Designing a minibinder for an ATP-binding protein from Streptomyces jumonjinensis

The binder covers a patch of the target made of a strand, the loop that follows it and one face of a helix, together with a neighbouring charged loop and the start of the next strand. This surface offers aromatic side chains, exposed backbone groups, and both acidic and basic residues. The target is an ATP-binding protein from Streptomyces jumonjinensis, and the sequence shown may be just one domain of it. Nothing here was measured: all structures and effects on binding are computed predictions.

Target sequence: MHDRTSDQGDAAVDSEQLGAMTLYPVAESVPLARRWFRKLITRHQPECSLDDCLLMLSELVTNAVSYAEAEEEWRVRVDWRREERSLHVRVHSPGHPASVRMLHAAGGDEHGRGLWLVDALSDSWAVDRSEHGGTVVSFVLDKAWPE

Starting binder, 84 residues: MIRHDGITLEKLDPDRVRLRGDLDDRRTVNRQLALAQEQLPVNLDVAPSEVLRLHAGERVPPPPDVDVSVDGDTVTIDASRLRR

Predicted complex (target, then binder):
């Protein structure tokens, strides 16, 4: 096993969680997520484009809200972490990882930008299984901090 | 005081908010909780079903971090335990 509980030298690539939020699956949570992320990340003084980061966050939270629908008990969870110089932002939803990848491959729809914007503006992004059940979509900005 | 599409939010103190709105509509309850969450800790953990059940007169175990009460169309959320 190479990706967890490596408690020594391999854990030297530290991932420090800088913050997290849990949001209700309604449209009002999208601007809320932007305002909170801006407030909570600003004290860490990232040098990356905060506007780009907020755009990507908005797309991911919008998608997560769509999957969670207001009539279910699902919560949209977001966390963000520093790994060396990189900012990693993760958005969790009840969606299925395969479905999210297929939506991106289809290039979005007429009403929104889908994950195309995240692919265009981030240094990398991924879709994985969430520890909360469902899917986590993450994006990375590699040069968020100097050295 | 915030007014938005039939929802009223009043911040009573740093840890308490009072909301008024249509408690028979789950989407409106979710919107109320989202508005409350903006005024309180980011990790507010109140389920919409808890509000709906309290509105229906059911006894609901309190969430671990907050106290929720419903009186008529008014929801009061007290998050003081999250700050202690």
């Amino acid at each position: 096993m190479h990706d967890r509980t490596s408690d020594q030298g391999d854990a030297a690539v530290d991932s420090e969680q800088l913050g997290a939020m849990t949001l209700y699956p309604v449209a009002e949570s999208v601007p809320l997520a932007r305002r909170w992320f801006r407030k909570l990340i600003t004290r860490h003084q990232p040098e990356c484009s905060l506007d780009d980061c907020l755009l990507m966050l908005s797309e991911l939270v919008t998608n997560a809200v769509s999957y969670a629908e207001a009539e279910e008990e699902w919560r949209v969870r977001v966390d963000w972490r520093r790994e060396e110089r990189s900012l990693h932002v993760r958005v969790h939803s009840p969606g299925h990882p395969a479905s999210v990848r297929m939506l991106h491959a289809a290039g979005g729809d007429e009403h929104g930008r889908g994950l195309w914007l995240v692919d265009a503006l981030s240094d990398s992004w991924a879709v994985d299984r969430s520890e909360h059940g469902g899917t986590v979509v993450s994006f990375v900005l590699d040069k968020a901090w100097p050295e | 005081m915030i007014r938005h599409d039939g929802i009223t939010l009043e911040k009573l103190d740093p840890d308490r908010v009072r909301l008024r709105g249509d408690l028979d509509d789950r989407r409106t309850v979710n919107r109320q909780l989202a508005l409350a969450q903006e005024q309180l800790p980011v990790n507010l953990d109140v389920a919409p079903s808890e509000v709906l059940r309290l509105h229906a007169g059911e006894r609901v175990p309190p969430p671990p971090d907050v106290d929720v009460s419903v009186d008529g169309d008014t929801v009061t959320i007290d998050a003081s335990r999250l700050r202690r």

The binder begins with its first helix against target Y24 and nearby residues, the following loop along the target strand, and its second helix beside target E73. Each variant is made from the best design so far, called the template, and compared with it. Substitutions are always in the binder.

1. What happens when R26D and L33Y are made together in the first helix? Binder R26 forms a salt bridge with target E73 and hydrogen bonds to the backbone of A70 and E71, while binder L33 packs against target Y24. Result: Predicted affinity is much lower, and the variant has no reliable placement on the target. Aspartate would bring a negative charge to an acidic loop, and tyrosine may crowd Y24. Either could be responsible, and the template is unchanged.

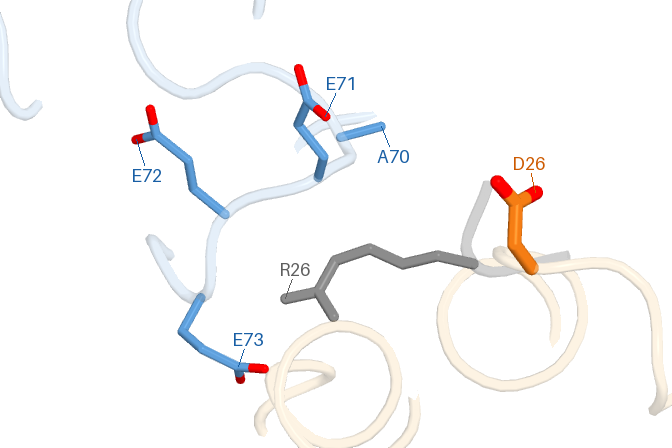
R26D near target A70, E71, E72 and E73, with the variant laid onto the template's pose, the old side chain in gray, the new one in orange and target residues in blue. Here and below, any dashes link polar atoms that lie close in one sampled model; the text goes by what most predictions agree on, which may be fewer bonds.

2. How does D45A affect the design? Binder D45 lies in the loop between the two helices and makes a salt bridge with target R75. Result: Computed binding goes down, and the binder's position becomes uncertain. Alanine cannot pair with arginine, so the missing negative charge is the likely cause. The template keeps D45.

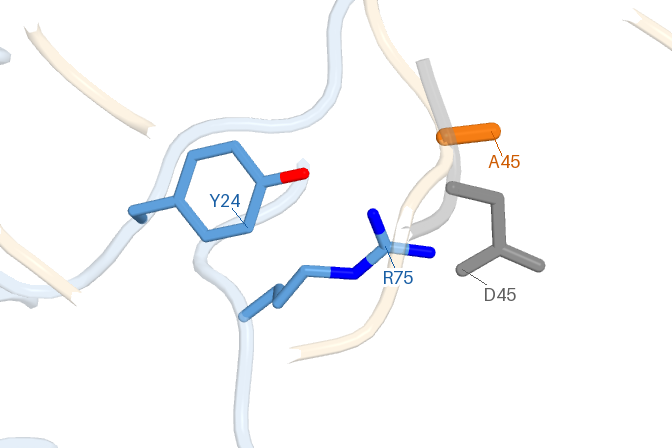
D45A with target Y24 and R75.

3. What does the pair N30W and L33Y do? Binder N30, in the first helix, only grazes target Y24, P25 and V26, and binder L33 rests on Y24. Result: This is a far poorer predicted binder, with no dependable bound structure. Two large rings on the same helix face may be more than the space around Y24 can hold. L33Y has now appeared in two steep declines, but never alone, so its share is unknown. Neither substitution is kept.

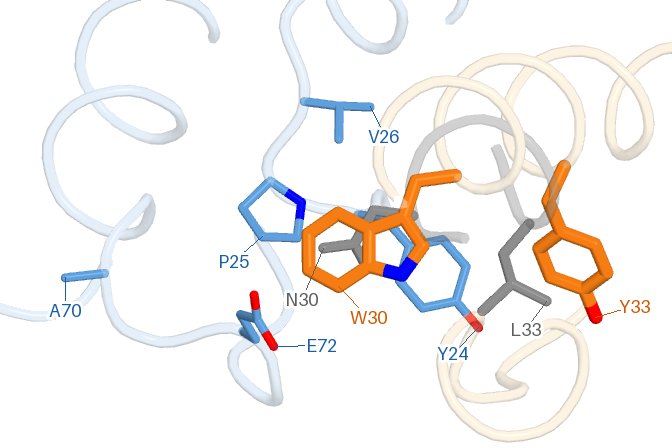
N30W and L33Y with target Y24, P25, V26, A70 and E72.

4. What about N30D by itself? The asparagine it replaces lies lightly against target Y24, P25 and V26. Result: The variant comes out behind in the prediction, and its contacts cannot be assigned with confidence. Aspartate has nearly the same shape as asparagine, which points to charge as the problem. A carboxylate probably sits badly beside these largely nonpolar side chains and close to acidic target E72. N30 stays in the template.

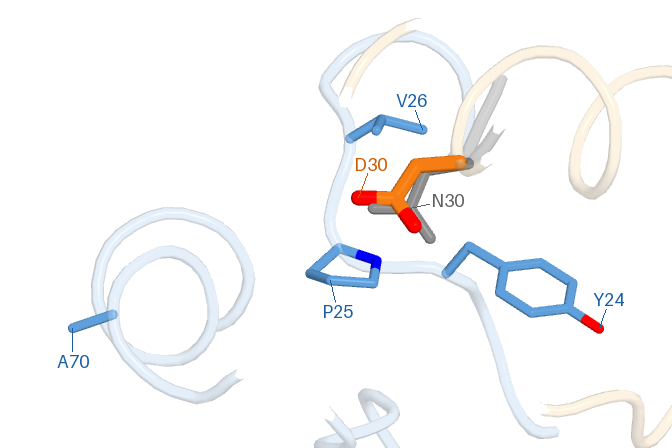
N30D beside target Y24, P25, V26 and A70.

5. What follows from Q37D, further along the first helix? Binder Q37 hydrogen bonds to the backbone of target T22 and packs against Y24 and W36. Result: The substitution is predicted to weaken binding greatly, leaving no trustworthy pose. Aspartate is shorter than glutamine, lacks its hydrogen-bond donor and would place a charge between aromatic side chains, any of which could explain the loss. It is not carried forward.

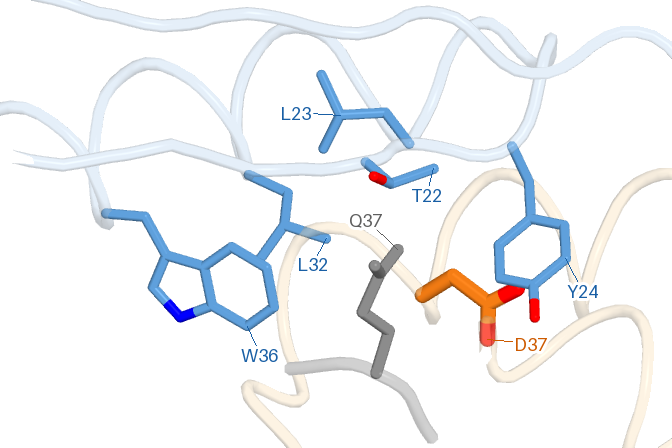
Q37D among target T22, L23, Y24, L32 and W36, with the variant laid onto the template's pose.

6. How does the design respond to D15N? Binder D15 sits in a loop and has no consistent contact with the target. Result: Predicted affinity is essentially unchanged. N15 makes no lasting contact either, so the charge removed is probably too far from the interface to matter. The template retains D15.

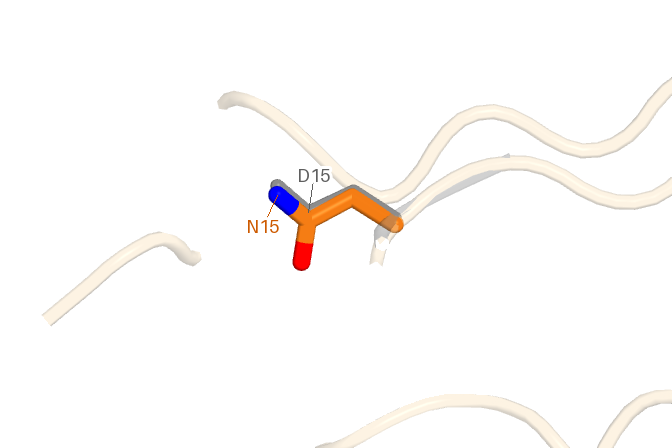
D15N, with the old binder laid onto the new pose and no target residue near enough to be drawn.

7. What is the effect of combining L33I and D45R? Binder L33 packs against target Y24, and binder D45 pairs with target R75. Result: Computed binding falls sharply, and no convincing complex emerges. Arginine at position 45 would replace an attraction to R75 with repulsion. Isoleucine branches closer to the backbone than leucine and may fit Y24 or the helix less well. The two effects cannot be separated, and both substitutions are dropped.

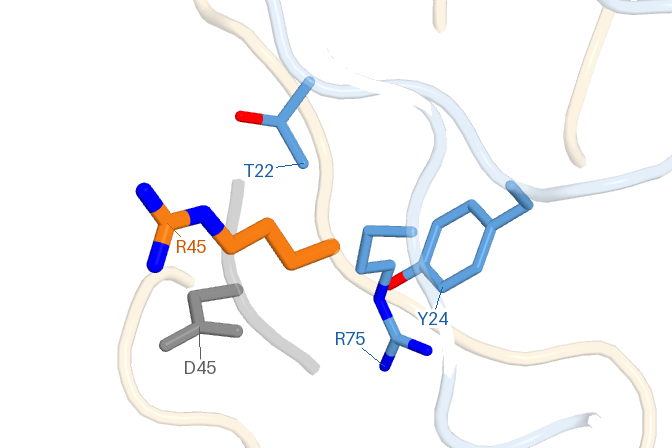
D45R with target T22, Y24 and R75.

8. How do Q37I and V46I fare together? Binder Q37 bonds to the backbone of target T22 and lies against Y24 and W36. Binder V46, in the loop, uses its own backbone to hydrogen bond to Y24. Result: The pair comes out far behind in the prediction, without a settled position on the target. Isoleucine cannot make the side-chain hydrogen bond of Q37, whereas a backbone bond at position 46 should remain possible. That makes Q37I the likelier cause, though this variant cannot prove it. The template stands.

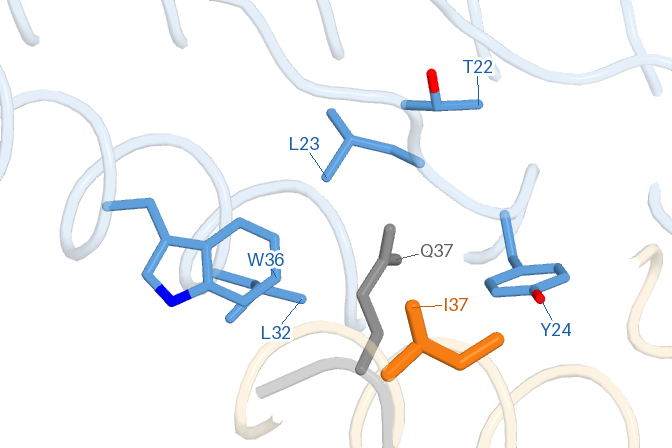
Q37I among target T22, L23, Y24, L32 and W36, with the variant laid onto the template's pose.

9. What do the two loop substitutions L40Y and D45L bring? Binder L40 just brushes target W36, and binder D45 holds the salt bridge to target R75. Result: Predicted affinity is far lower, and the binding arrangement is unresolved. Leucine removes the charge that suits R75, as alanine did. The larger drop could reflect its bulk, the added tyrosine or both. Neither enters the template.

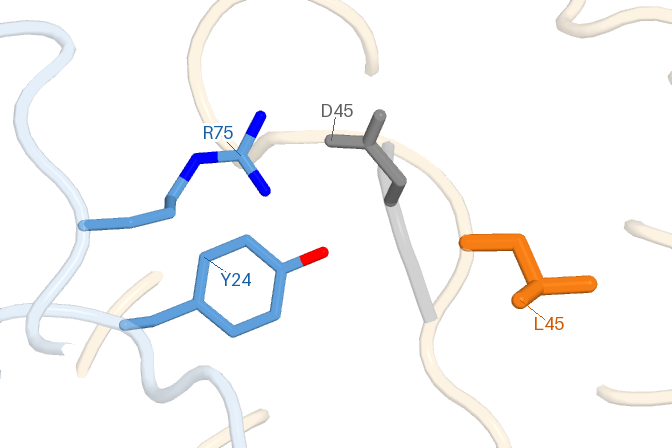
D45L near target Y24 and R75, with the variant laid onto the template's pose.

10. What does N30I do? The template's asparagine makes only glancing contact with target Y24, P25 and V26. Result: The variant is a better predicted binder and becomes the template. I30 still touches those residues lightly and now also brushes A70 and E72. Elsewhere, binder D45 adds packing on target T22 and a salt bridge to R77, and binder P48 meets Y24. Binder R31, Q37 and E38 lose their packing on target V26, W36 and L32, respectively. A nonpolar side chain of moderate size probably suits this spot, and some of the gain may come from the binder settling differently.

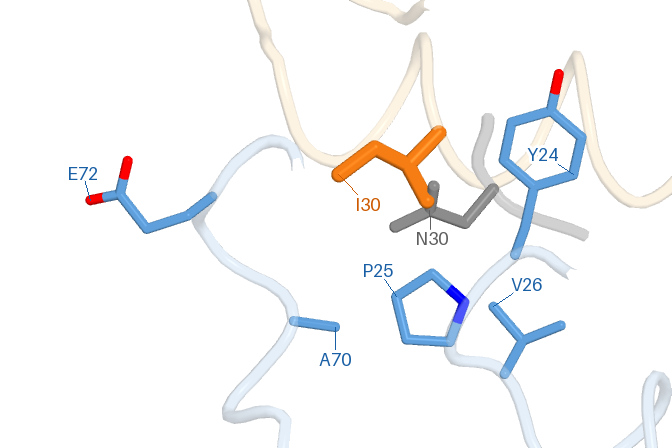
N30I with target Y24, P25, V26, A70 and E72.

11. What happens with V42P and V46I in the loop? In the current template, binder V42 has only marginal contact with target W36, and the backbone of binder V46 hydrogen bonds to target Y24. Result: Computed binding goes up, and both substitutions join the template. P42 packs against W36, and I46 keeps the backbone bond. Binder Q37 trades its bond to the backbone of target T22 for bonds to the Y24 backbone and to S29, and binder N43 bonds to the backbone of target M21. Binder A34 and P48 stop packing on Y24. Proline may stiffen the loop while offering its ring to the tryptophan, but neither substitution can be credited alone. Since I46 is tolerated here, Q37I looks more suspect in variant 8.

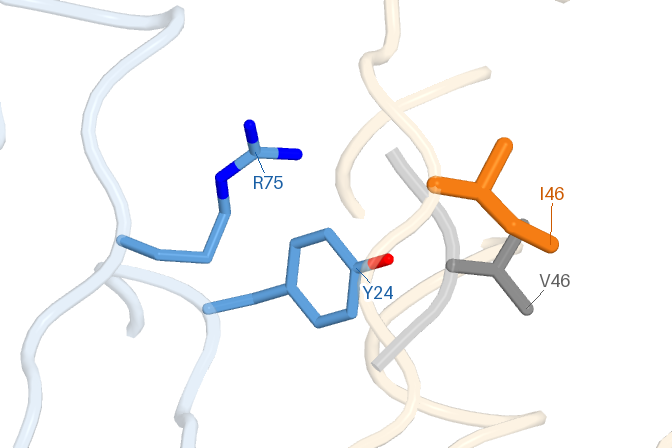
V46I with target Y24 and R75.

12. How does L33Q compare with the template? Binder L33 still packs against the ring of target Y24. Result: It is predicted to weaken binding severely, and the binder no longer takes a well-defined place. This is the first change to position 33 alone, and it suggests that a polar amide is a poor replacement for leucine's hydrophobic contact. The earlier variants carrying tyrosine or isoleucine hint that shape matters too, although each had a second substitution. L33 is retained.

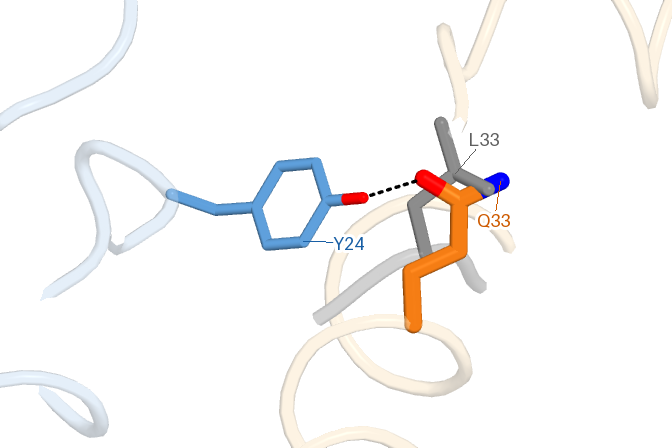
L33Q next to target Y24.

13. What does Q37D do in the present template? Binder Q37 now hydrogen bonds to target S29 and the backbone of Y24, and packs against Y24 and L32. Result: The variant is again a much poorer predicted binder, with no credible pose. Although the glutamine's partners have changed, its reach and neutral amide still appear to be needed. The template keeps Q37.

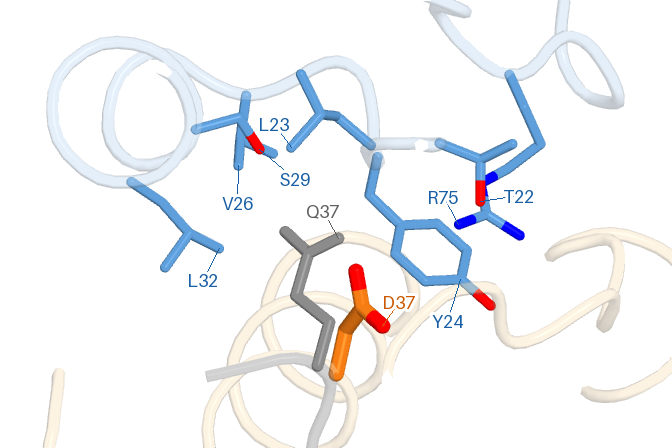
Q37D with target T22, L23, Y24, V26, S29, L32 and R75.

14. And what about Q37Y? The same glutamine sits against target Y24 and L32, bonding to S29 and the Y24 backbone. Result: Predicted affinity drops steeply, and the placement is again unreliable. Tyrosine can hydrogen bond, but its rigid ring probably cannot put the hydroxyl where the amide was. Together with the aspartate and isoleucine variants, this suggests a site that needs a slender, flexible, uncharged polar side chain. Q37Y is set aside.

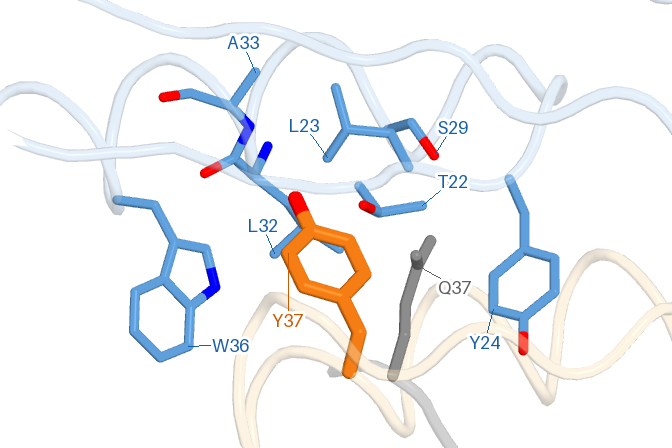
Q37Y with target T22, L23, Y24, S29, L32, A33 and W36.

15. What is the effect of D45T? Binder D45 now packs against target T22 and forms salt bridges with both R75 and R77. Result: The variant comes out far behind in the prediction. T45 makes just a backbone hydrogen bond to R75. Binder Q37 loses its bonds to target Y24 and S29, and binder A34 leaves V26, while binder E38 regains packing on L32. A hydroxyl seems unable to stand in for a carboxylate between two arginines, which fits the decline in every variant lacking this charge. D45 stays.

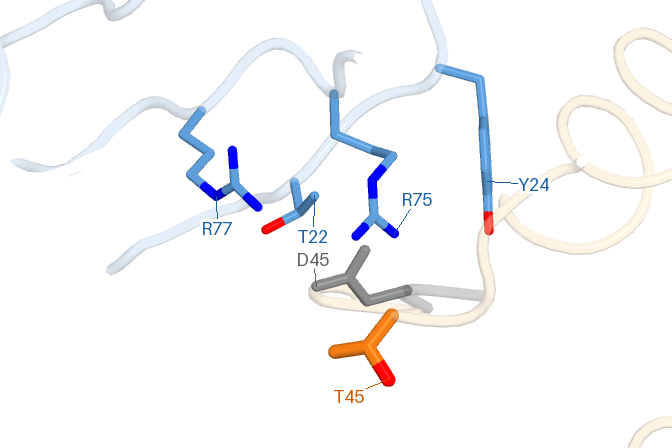
D45T with target T22, Y24, R75 and R77.

16. What does the swap I30L do? In the current template, binder I30 packs against target E72. Result: Predicted affinity is higher, and this variant becomes the template. L30 packs against Y24 and V26 as well as E72, although binder N43 loses its hydrogen bond to the backbone of target M21. Leucine is the same size as isoleucine but branches further from the backbone, which probably lets it reach across the gap between the two target loops. It also tends to sit more comfortably in a helix.

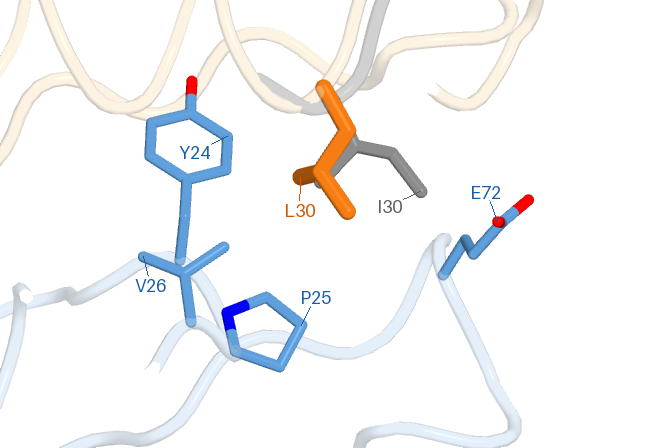
I30L with target Y24, P25, V26 and E72.

17. What does L52R do in the second helix? Binder L52 has no persistent contact with the target. Result: Computed binding stays about level. R52 forms a salt bridge with target E73, and binder I46 gains a backbone hydrogen bond to R75, but binder R26 loses its own salt bridge to E73. One arginine seems to take over the other's partner, with little net benefit. The template keeps L52.

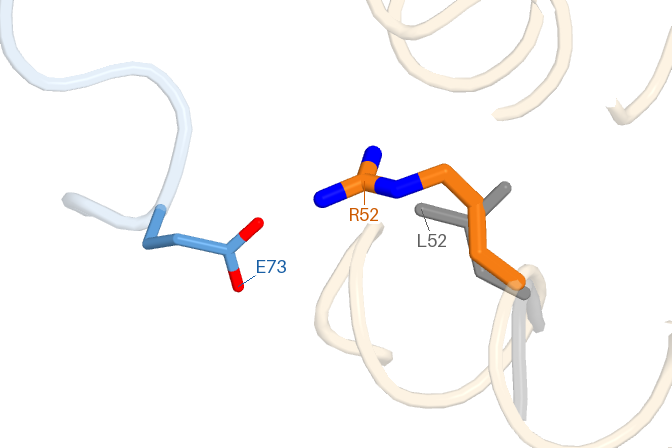
L52R with target E73.

The best design overall is variant 16, which differs from the start by N30L, V42P and V46I. It is a far better predicted binder than the starting design, and its interface is modelled with confidence.

Final binder: MIRHDGITLEKLDPDRVRLRGDLDDRRTVLRQLALAQEQLPPNLDIAPSEVLRLHAGERVPPPPDVDVSVDGDTVTIDASRLRR

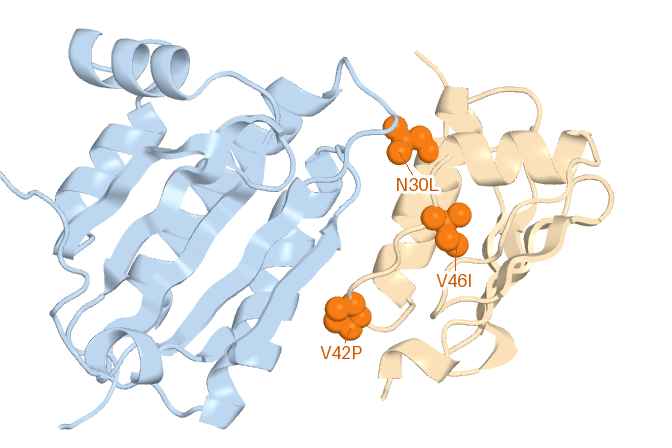
The whole final complex, with the target in pale blue, the binder in pale orange and the side chains that differ from the start as orange spheres.

What does this target want from a binder? The predictions favor close packing around target Y24, which binder L30, L33, Q37 and L44 all touch and to which the backbone of I46 hydrogen bonds. Position 30 does best with a medium-sized aliphatic side chain, leucine ahead of isoleucine. Position 33 favors leucine, and position 37 favors glutamine, whose amide reaches target S29 and the Y24 backbone.

In the binder's loop, the predictions favor aspartate at position 45, facing target R75 and R77. They also favor P42, against target W36, together with I46, though the two are supported only as a pair. Binder N43 bonds to the backbone of target A20 and T22, and binder R26 and S49 engage target E73. A positive charge at position 26 suits that acidic loop, but it was never changed alone.

The changes to avoid, on these predictions, are removing the negative charge at 45, adding one at 30 or 37, putting a polar side chain at 33 and replacing Q37 with a bulky ring. Large aromatics at 30 and 33 are also suspect, although they appear only in double substitutions. Little is predicted to come from changes away from the interface, or from a new salt bridge that displaces an existing one.